A phenylalanine in a loop, just past two closely spaced prolines, is the most distinctive residue of the site explored here. The target was a metal-binding protein from Actinomycetaceae, and the binder was a helical miniprotein of 63 residues. All structures and outcomes below are model predictions, and none was checked by experiment.

Target sequence: MAVTVSVASLPRQEGSSQPWVNDIPAPPEFGLELLKVPEGSPMHIDLLLQSVSEGVLVQGTADVHLVGQCARCLRDIEDAYREQITELVYYPERKAAFLEEGDEEVEESQEIVDDSFDLEAMLRDSIVPNLPFRPLCRPDCPGLCPECGERWDDLPEDHHHDHFDSRFDGLAALQAQMEADQMGADESEQDQA

Starting binder: MINEVISFTERERKKSRGIIRERGEHHIRKLKVLKRVAKYLPSESRPNFLLAVRIRQIQKLLN

A model of the two together, with the target as the first chain:
Amino acid sequence: MAVTVSVASLPRQEGSSQPWVNDIPAPPEFGLELLKVPEGSPMHIDLLLQSVSEGVLVQGTADVHLVGQCARCLRDIEDAYREQITELVYYPERKAAFLEEGDEEVEESQEIVDDSFDLEAMLRDSIVPNLPFRPLCRPDCPGLCPECGERWDDLPEDHHHDHFDSRFDGLAALQAQMEADQMGADESEQDQA
Amino acid sequence: MINEVISFTERERKKSRGIIRERGEHHIRKLKVLKRVAKYLPSESRPNFLLAVRIRQIQKLLN
């Protein structure tokens, strides 16, 4: 269910204001792959709606709960996040006038429809762009060992994987042998009659 | 002043690719909203607005 905020009781007289304070459940798919506001989690919304000449100025905060995973080591992340909201929702006639004047910037803004605006859309537009694509459990997280997948934080200082250690010298010898065999094989094939 | 910051941000956005470009577009939109509503904000908050813009520019360059 979309969350809309009614401004029907807000006089259009410039300077009129109305608080809008509610806890609402978070919508589905609110965030990014590795960091999101869980569906159904409480969001505390504290807004002041103010009539201005262009429409309704919406100022305030949204407090949300973020959950996700570290992009480097996959630890679970939980955090409290407060987003500051400052948005202008236009009266339709004002938005239309600005568009006629060539002000294309207003095209991206909401307008008042049925004395209301879409809070869910406003929250998504305010919060999601500020979320990190690659969240970290801490700023200097070393991540996972690429060989075994264990977290570097859980591994001893001398951790390593012994691949071809004694075989690097043997690999050079094998390479030389293969080159000699290749020369011999080519001569054998050519001599077939 | 605000126009100059918007212009600087747009030049940096054009240099960017992918994720940084999307963040630059968000910053430009937020700056344009703040520019439009600045007259409704307390006058002592305008220096803080310019500081917030500079902080966002630094964050864009670091991400």

A script chose the substitutions. Each variant was built on the best design so far, called the reference, and compared with it. Substitutions always refer to the binder, and target residues are identified as such. The first reference was the starting binder, which the model could not place on the target with confidence.

## Variant 1

R29Q+V33T+Y40F changed helix 2, and R56A changed helix 3. With no reliable starting pose, none of the old residues had a known partner. The variant ranked worse, and its placement was also uncertain. It had given up two positive charges against an acidic target, a possible cost that could not be separated from the other changes.

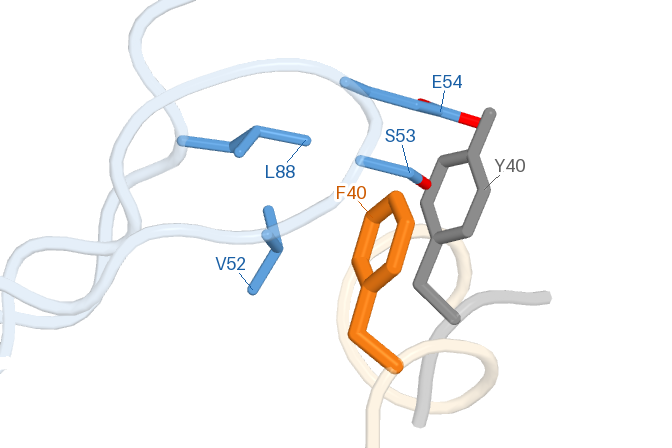
Y40F near target V52, S53, E54 and L88, with the old binder laid onto the new pose, the old side chain gray, the new one orange and target residues blue. Each close-up shows one of several predicted models, with close polar atoms joined by dashes; the text goes by what most predictions agree on, which may be fewer bonds.

## Variant 2

R23Y+R56Q replaced arginines in helices 2 and 3, neither with an assignable contact. The ranking stayed about level, and the reference was kept. Y23 grazed target P129 and N130, while Q56 found no lasting partner. Aromatic rings can stack against proline, but this touch was apparently too light to matter.

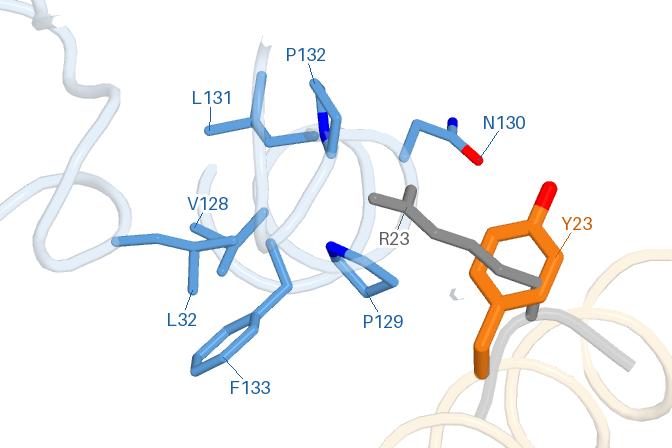
R23Y beside the target stretch from V128 to F133.

## Variant 3

R29Y+R36I put an aromatic and a branched hydrophobic side chain into helix 2, in place of arginines with no known partners. The calculation disfavored the pair. No dependable pose emerged, so any penalty for the lost charge remained a guess.

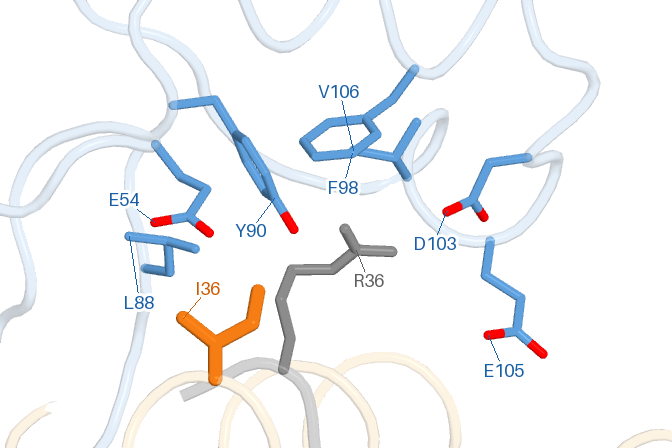
R36I with target L88, Y90, D103 and E105.

## Variant 4

R23M+K30R+Y40F in helix 2 came with R56F in helix 3, all at positions without defined contacts. This variant underperformed in silico. Its more hydrophobic surface did not settle it onto the target, and there were no contacts to explain the decline.

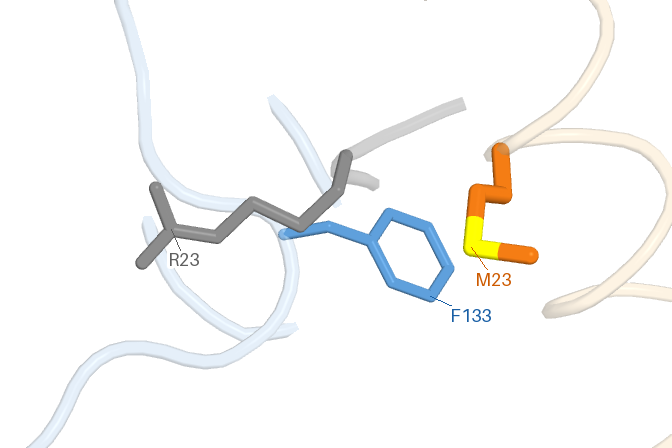
R23M near target F133, with the old binder laid onto the new pose.

## Variant 5

E22F+H26L+V33I added hydrophobic bulk to helix 2, while L41H made the following loop more polar. The original residues had no established contacts. The set was predicted to impair binding, and the pose stayed unresolved. Nonpolar side chains generally help only when they meet a complementary surface, and none could be identified here.

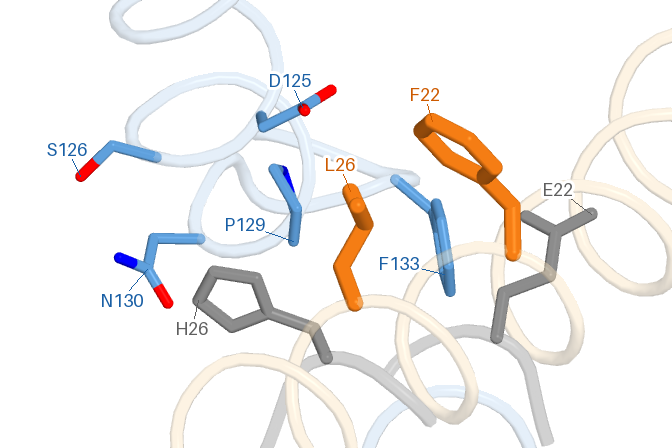
H26L and E22F with target D125, S126, P129, N130 and F133.

## Variant 6

R29S+V33I+K39R+Y40W reworked the middle and end of helix 2, where no partners were yet known. The modelled interaction got weaker. The variant lacked a trustworthy placement, leaving it unclear whether the small serine, the bulky tryptophan or another change was responsible.

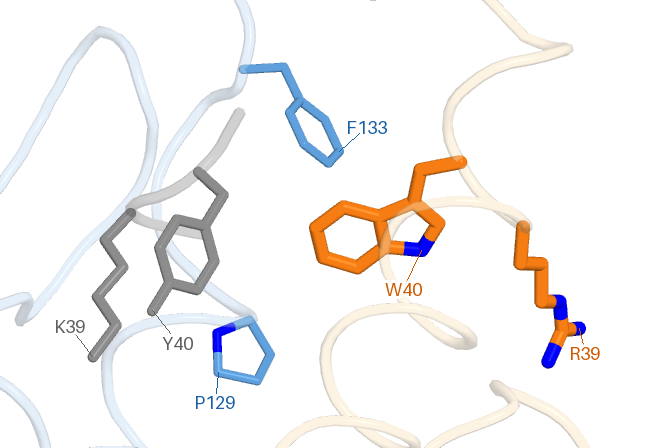
Y40W and K39R near target P129 and F133, with the old binder laid onto the new pose.

## Variant 7

R23L+R29N+V33D+V37F altered one face of helix 2, whose contacts were undefined. The result ranked below the reference, again without a reliable pose. Removing two arginines and adding an aspartate may have reduced attraction to the target. Asparagine and aspartate are also poor helix formers.

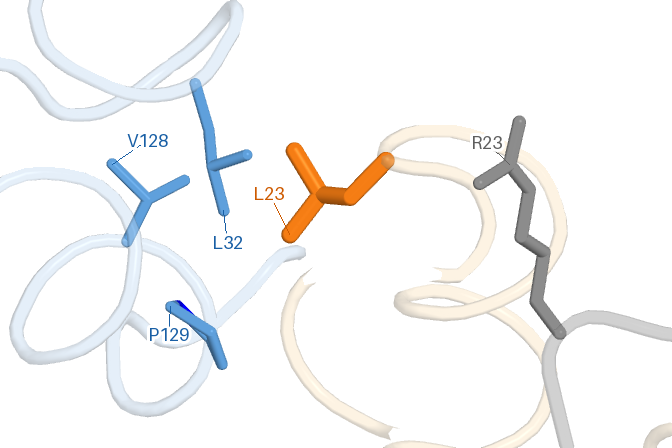
R23L near target L32, V128 and P129, with the old binder laid onto the new pose.

## Variant 8

R23N+K30D exchanged two long basic side chains in helix 2, neither with a known partner, for short ones, one neutral and one acidic. The pair was disfavored by the calculation. Its position on the target remained uncertain, so charge and helix stability were only candidate explanations.

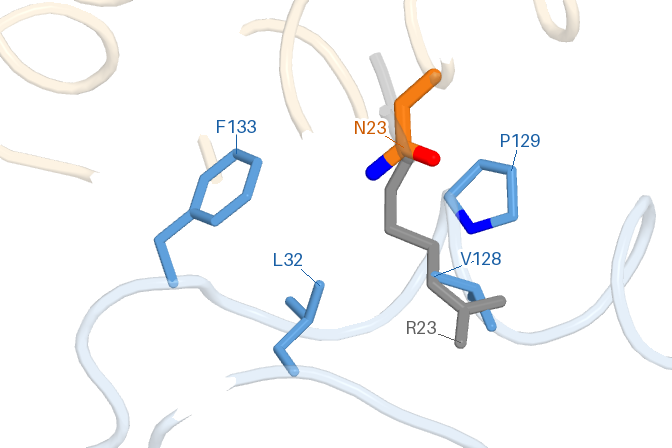
R23N near target L32, V128, P129 and F133, with the old binder laid onto the new pose.

## Variant 9

H26F+V37L+Y40E in helix 2 were joined by L41K in the next loop. No contacts could be assigned to the old residues. Predicted binding weakened, and the starting binder remained the reference. Without a credible pose, the loss could not be traced to any one substitution.

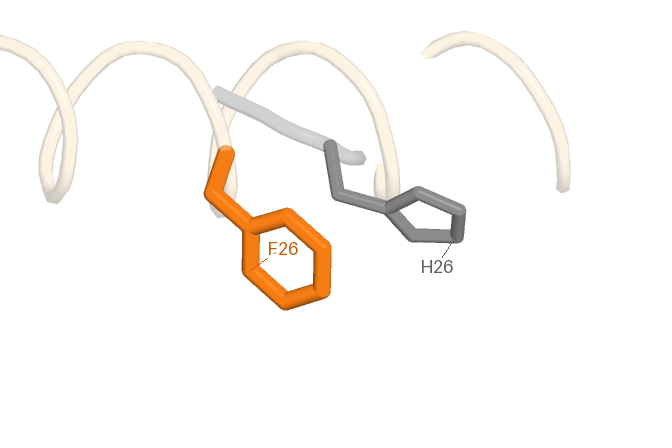
H26F, with the old binder laid onto the new pose and no target residue close enough to draw.

## Variant 10

K14E reversed a charge in the loop after helix 1, where the lysine had no known partner. It outperformed the starting binder in silico and became the reference. The binder could now be placed on the target, yet E14 made no persistent contact, so the interface did not explain the gain. A glutamate might have eased repulsion within this very basic stretch of the binder.

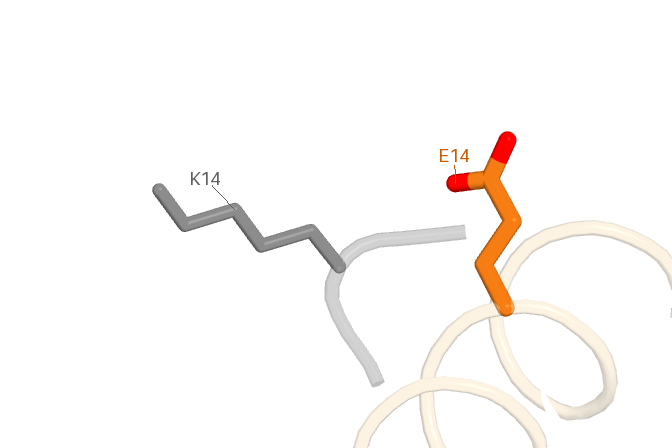
K14E, with the old binder laid onto the new pose and no target residue within drawing range.

## Variant 11

E4Q+V5E shifted a negative charge along helix 1 and removed a hydrophobic side chain. Neither old residue had held a stable contact with the target. The variant ranked worse and was discarded. The model could no longer place it reliably, perhaps because of an effect on the binder's own fold, since these positions had no contacts to lose.

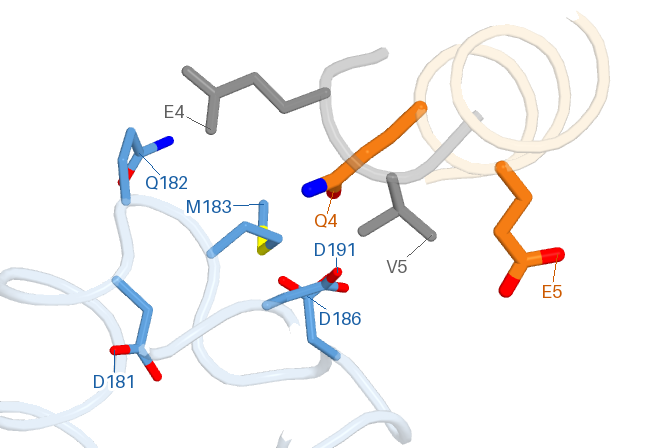
V5E and E4Q near target D181, Q182, M183 and D186, with the variant laid onto the earlier design's pose.

## Variant 12

R13Y+K35R+P47V+A52S touched all three helices, at positions with no lasting target contacts. The modelled interaction became much stronger, and all four substitutions passed into the reference.

Only R35, in helix 2, gained a partner, forming a salt bridge with target E105. Elsewhere, binder R23 now packed against target P129, and binder F49 and L50 against target Q84. Binder L34 lost its packing with target T86, as did binder R36 with target Y90. These shifts suggested that the binder had reseated itself. The new salt bridge and the removal of a proline from helix 3 were both plausible contributors, but neither was isolated.

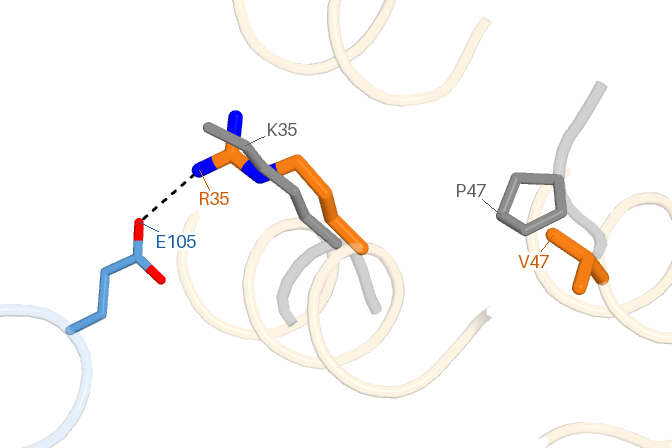
K35R and P47V, shown with target E105.

## Variant 13

R17S+K32R changed a loop arginine with no regular partner and a helix 2 lysine that lay against target E105. The pair was predicted to improve binding and was carried forward. R32 kept the packing and added a salt bridge to target E105, while S17 made no stable contact. Arginine's broad guanidinium group pairs well with a carboxylate, although the gain could also have come from the loop change.

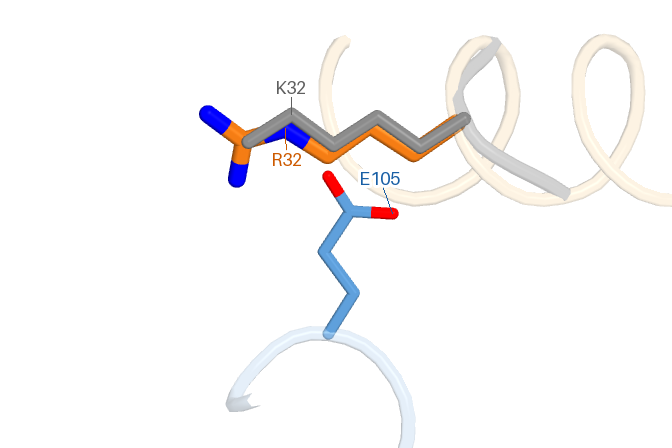
K32R next to target E105.

## Variant 14

R46Y replaced a helix 3 arginine that hydrogen-bonded to target Q59, on a strand. The calculation showed no clear preference, so the reference retained R46. The tyrosine preserved the hydrogen bond and also rested against the glutamine. With a neutral partner, a positive charge was apparently unnecessary here, and the extra packing brought no evident benefit.

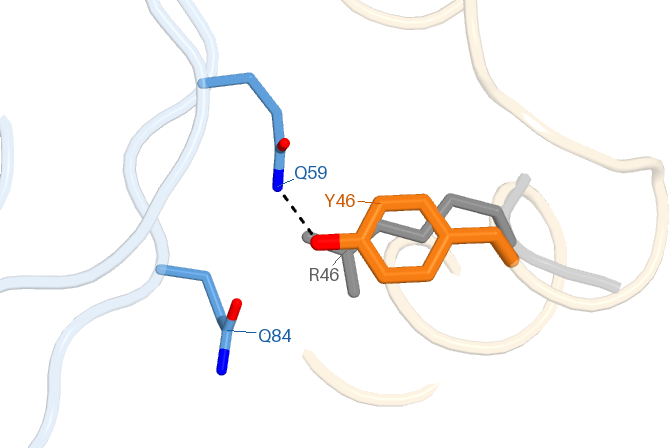
R46Y with target Q59 and Q84.

## Variant 15

R36E+Y40F+L41F+L50I spanned helix 2, the next loop and helix 3. R36 had packed against target L88, hydrogen-bonded to target Y90 and formed salt bridges with target D103 and E105. Y40 had lain against target V52 and E54 and hydrogen-bonded to target S53 and E54. L41 had only brushed target L57 and Q59, and L50 had packed against target Q84.

The variant ranked far worse. E36 lost the arginine's contacts and sat close to the like charge of target E54. F40 still met target V52 and gained a backbone hydrogen bond to target Q50, but lost the tyrosine's hydrogen bonds. I50 merely grazed target T86, and binder R35 lost its salt bridge. New packing of F41 against target L57 and Q59, and of binder K30 against target E87, did not compensate. Reversing a charge amid acidic residues was the likeliest cause, though it was not tested alone.

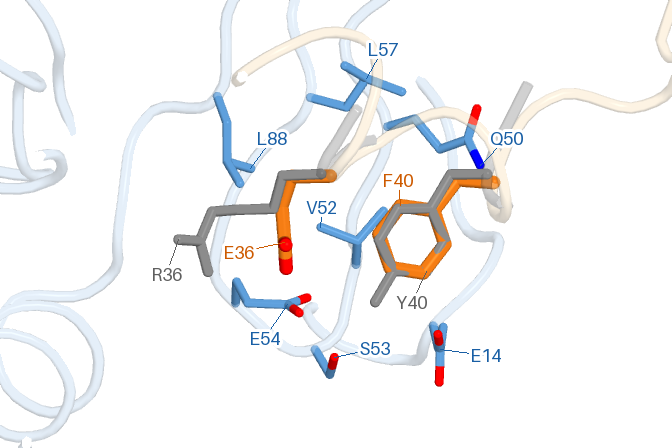
Y40F and R36E with target Q50, V52, S53, E54 and L88.

## Variant 16

R23K+R36F+R46P+V53T made two changes each in helices 2 and 3. R23 had hydrogen-bonded to the backbone of target P129 and L131 while packing against target P129 and F133. R36 had engaged target L88, Y90, D103 and E105. R46 had hydrogen-bonded to target Q59, and V53 had packed against target Q84.

Predicted binding fell sharply, and the reference stood. K23 kept the backbone hydrogen bonds but not the packing, probably because lysine lacks arginine's flat end group. F36 lay against target E54 and L88 without the polar contacts. P46 had no steady partner, and T53 scarcely reached target Q84. Binder H26 also lost its packing with target D125, and binder R29 its packing and salt bridge with target E108. Hydrophobic contact seemed a poor replacement for the network around R36, but a proline in helix 3 and the other losses could have shared the blame.

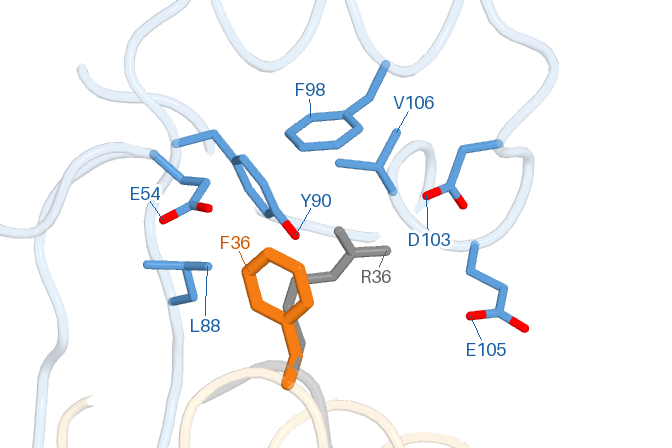
R36F among target E54, L88, Y90, D103 and E105.

## Variant 17

N3D+R32K changed a helix 1 asparagine without a stable contact and restored lysine in place of the arginine that packed and paired with target E105. The ranking was essentially unchanged, and the reference was kept. K32 retained the packing but lost the salt bridge, while D3 found no partner. Unless D3 masked a loss, that bridge mattered little, which cautioned against crediting variant 13 to K32R alone.

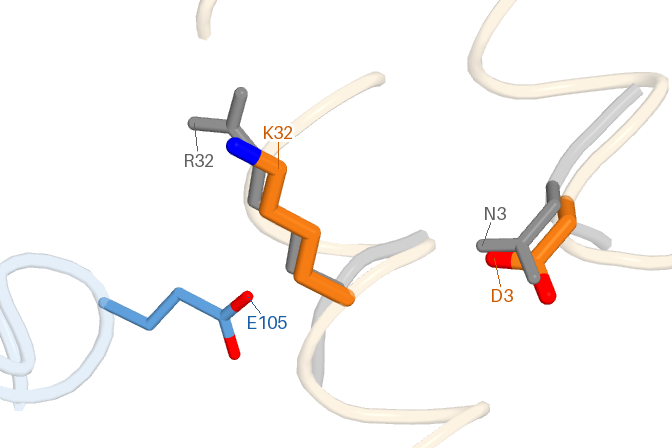
R32K and N3D, shown with target E105.

## What the target wants

The best design was variant 13, carrying R13Y+K14E+R17S+K32R+K35R+P47V+A52S. It ranked far better than the start and had a confidently predicted interface.

Final binder: MINEVISFTEREYEKSSGIIRERGEHHIRKLRVLRRVAKYLPSESRVNFLLSVRIRQIQKLLN

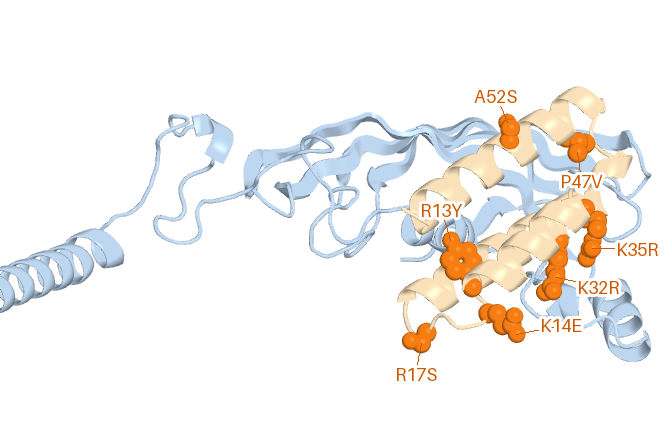
The final complex, with the target pale blue, the binder pale orange and side chains that differ from the start as orange spheres.

The predictions favored a basic helix 2 facing the target's acidic residues. Binder R36 reached target D103, E105 and Y90, and binder R32 and R35 also paired with target E105, although lysine seemed acceptable at position 32. Binder R29 formed salt bridges with target E87, E108 and D125, while binder K30 engaged target E87 and S126.

Flat and nonpolar groups completed the modelled interface. Binder I19 and R23 covered target F133, with R23 also hydrogen-bonding to the nearby backbone, and binder H26 lay against target D125 and P129. Binder V33 met target E87, binder V37 met target L57 and L88, and binder Y40 offered both a ring and a hydroxyl to the target loop from V52 to E54. In helix 3, F49, L50 and V53 gathered around target Q84, and Q57 touched target N130. Position 46 accepted either arginine or tyrosine as a hydrogen-bond partner for target Q59.

The calculations disfavored variants that put acidic or hydrophobic residues at position 36, replaced R29 or Y40, or added a proline to helix 3, though each of these changes came with others. They did not simply reward positive charge, since K14E helped without a lasting target contact. The favored design placed its basic side chains where target carboxylates could meet them and kept the packing around them intact.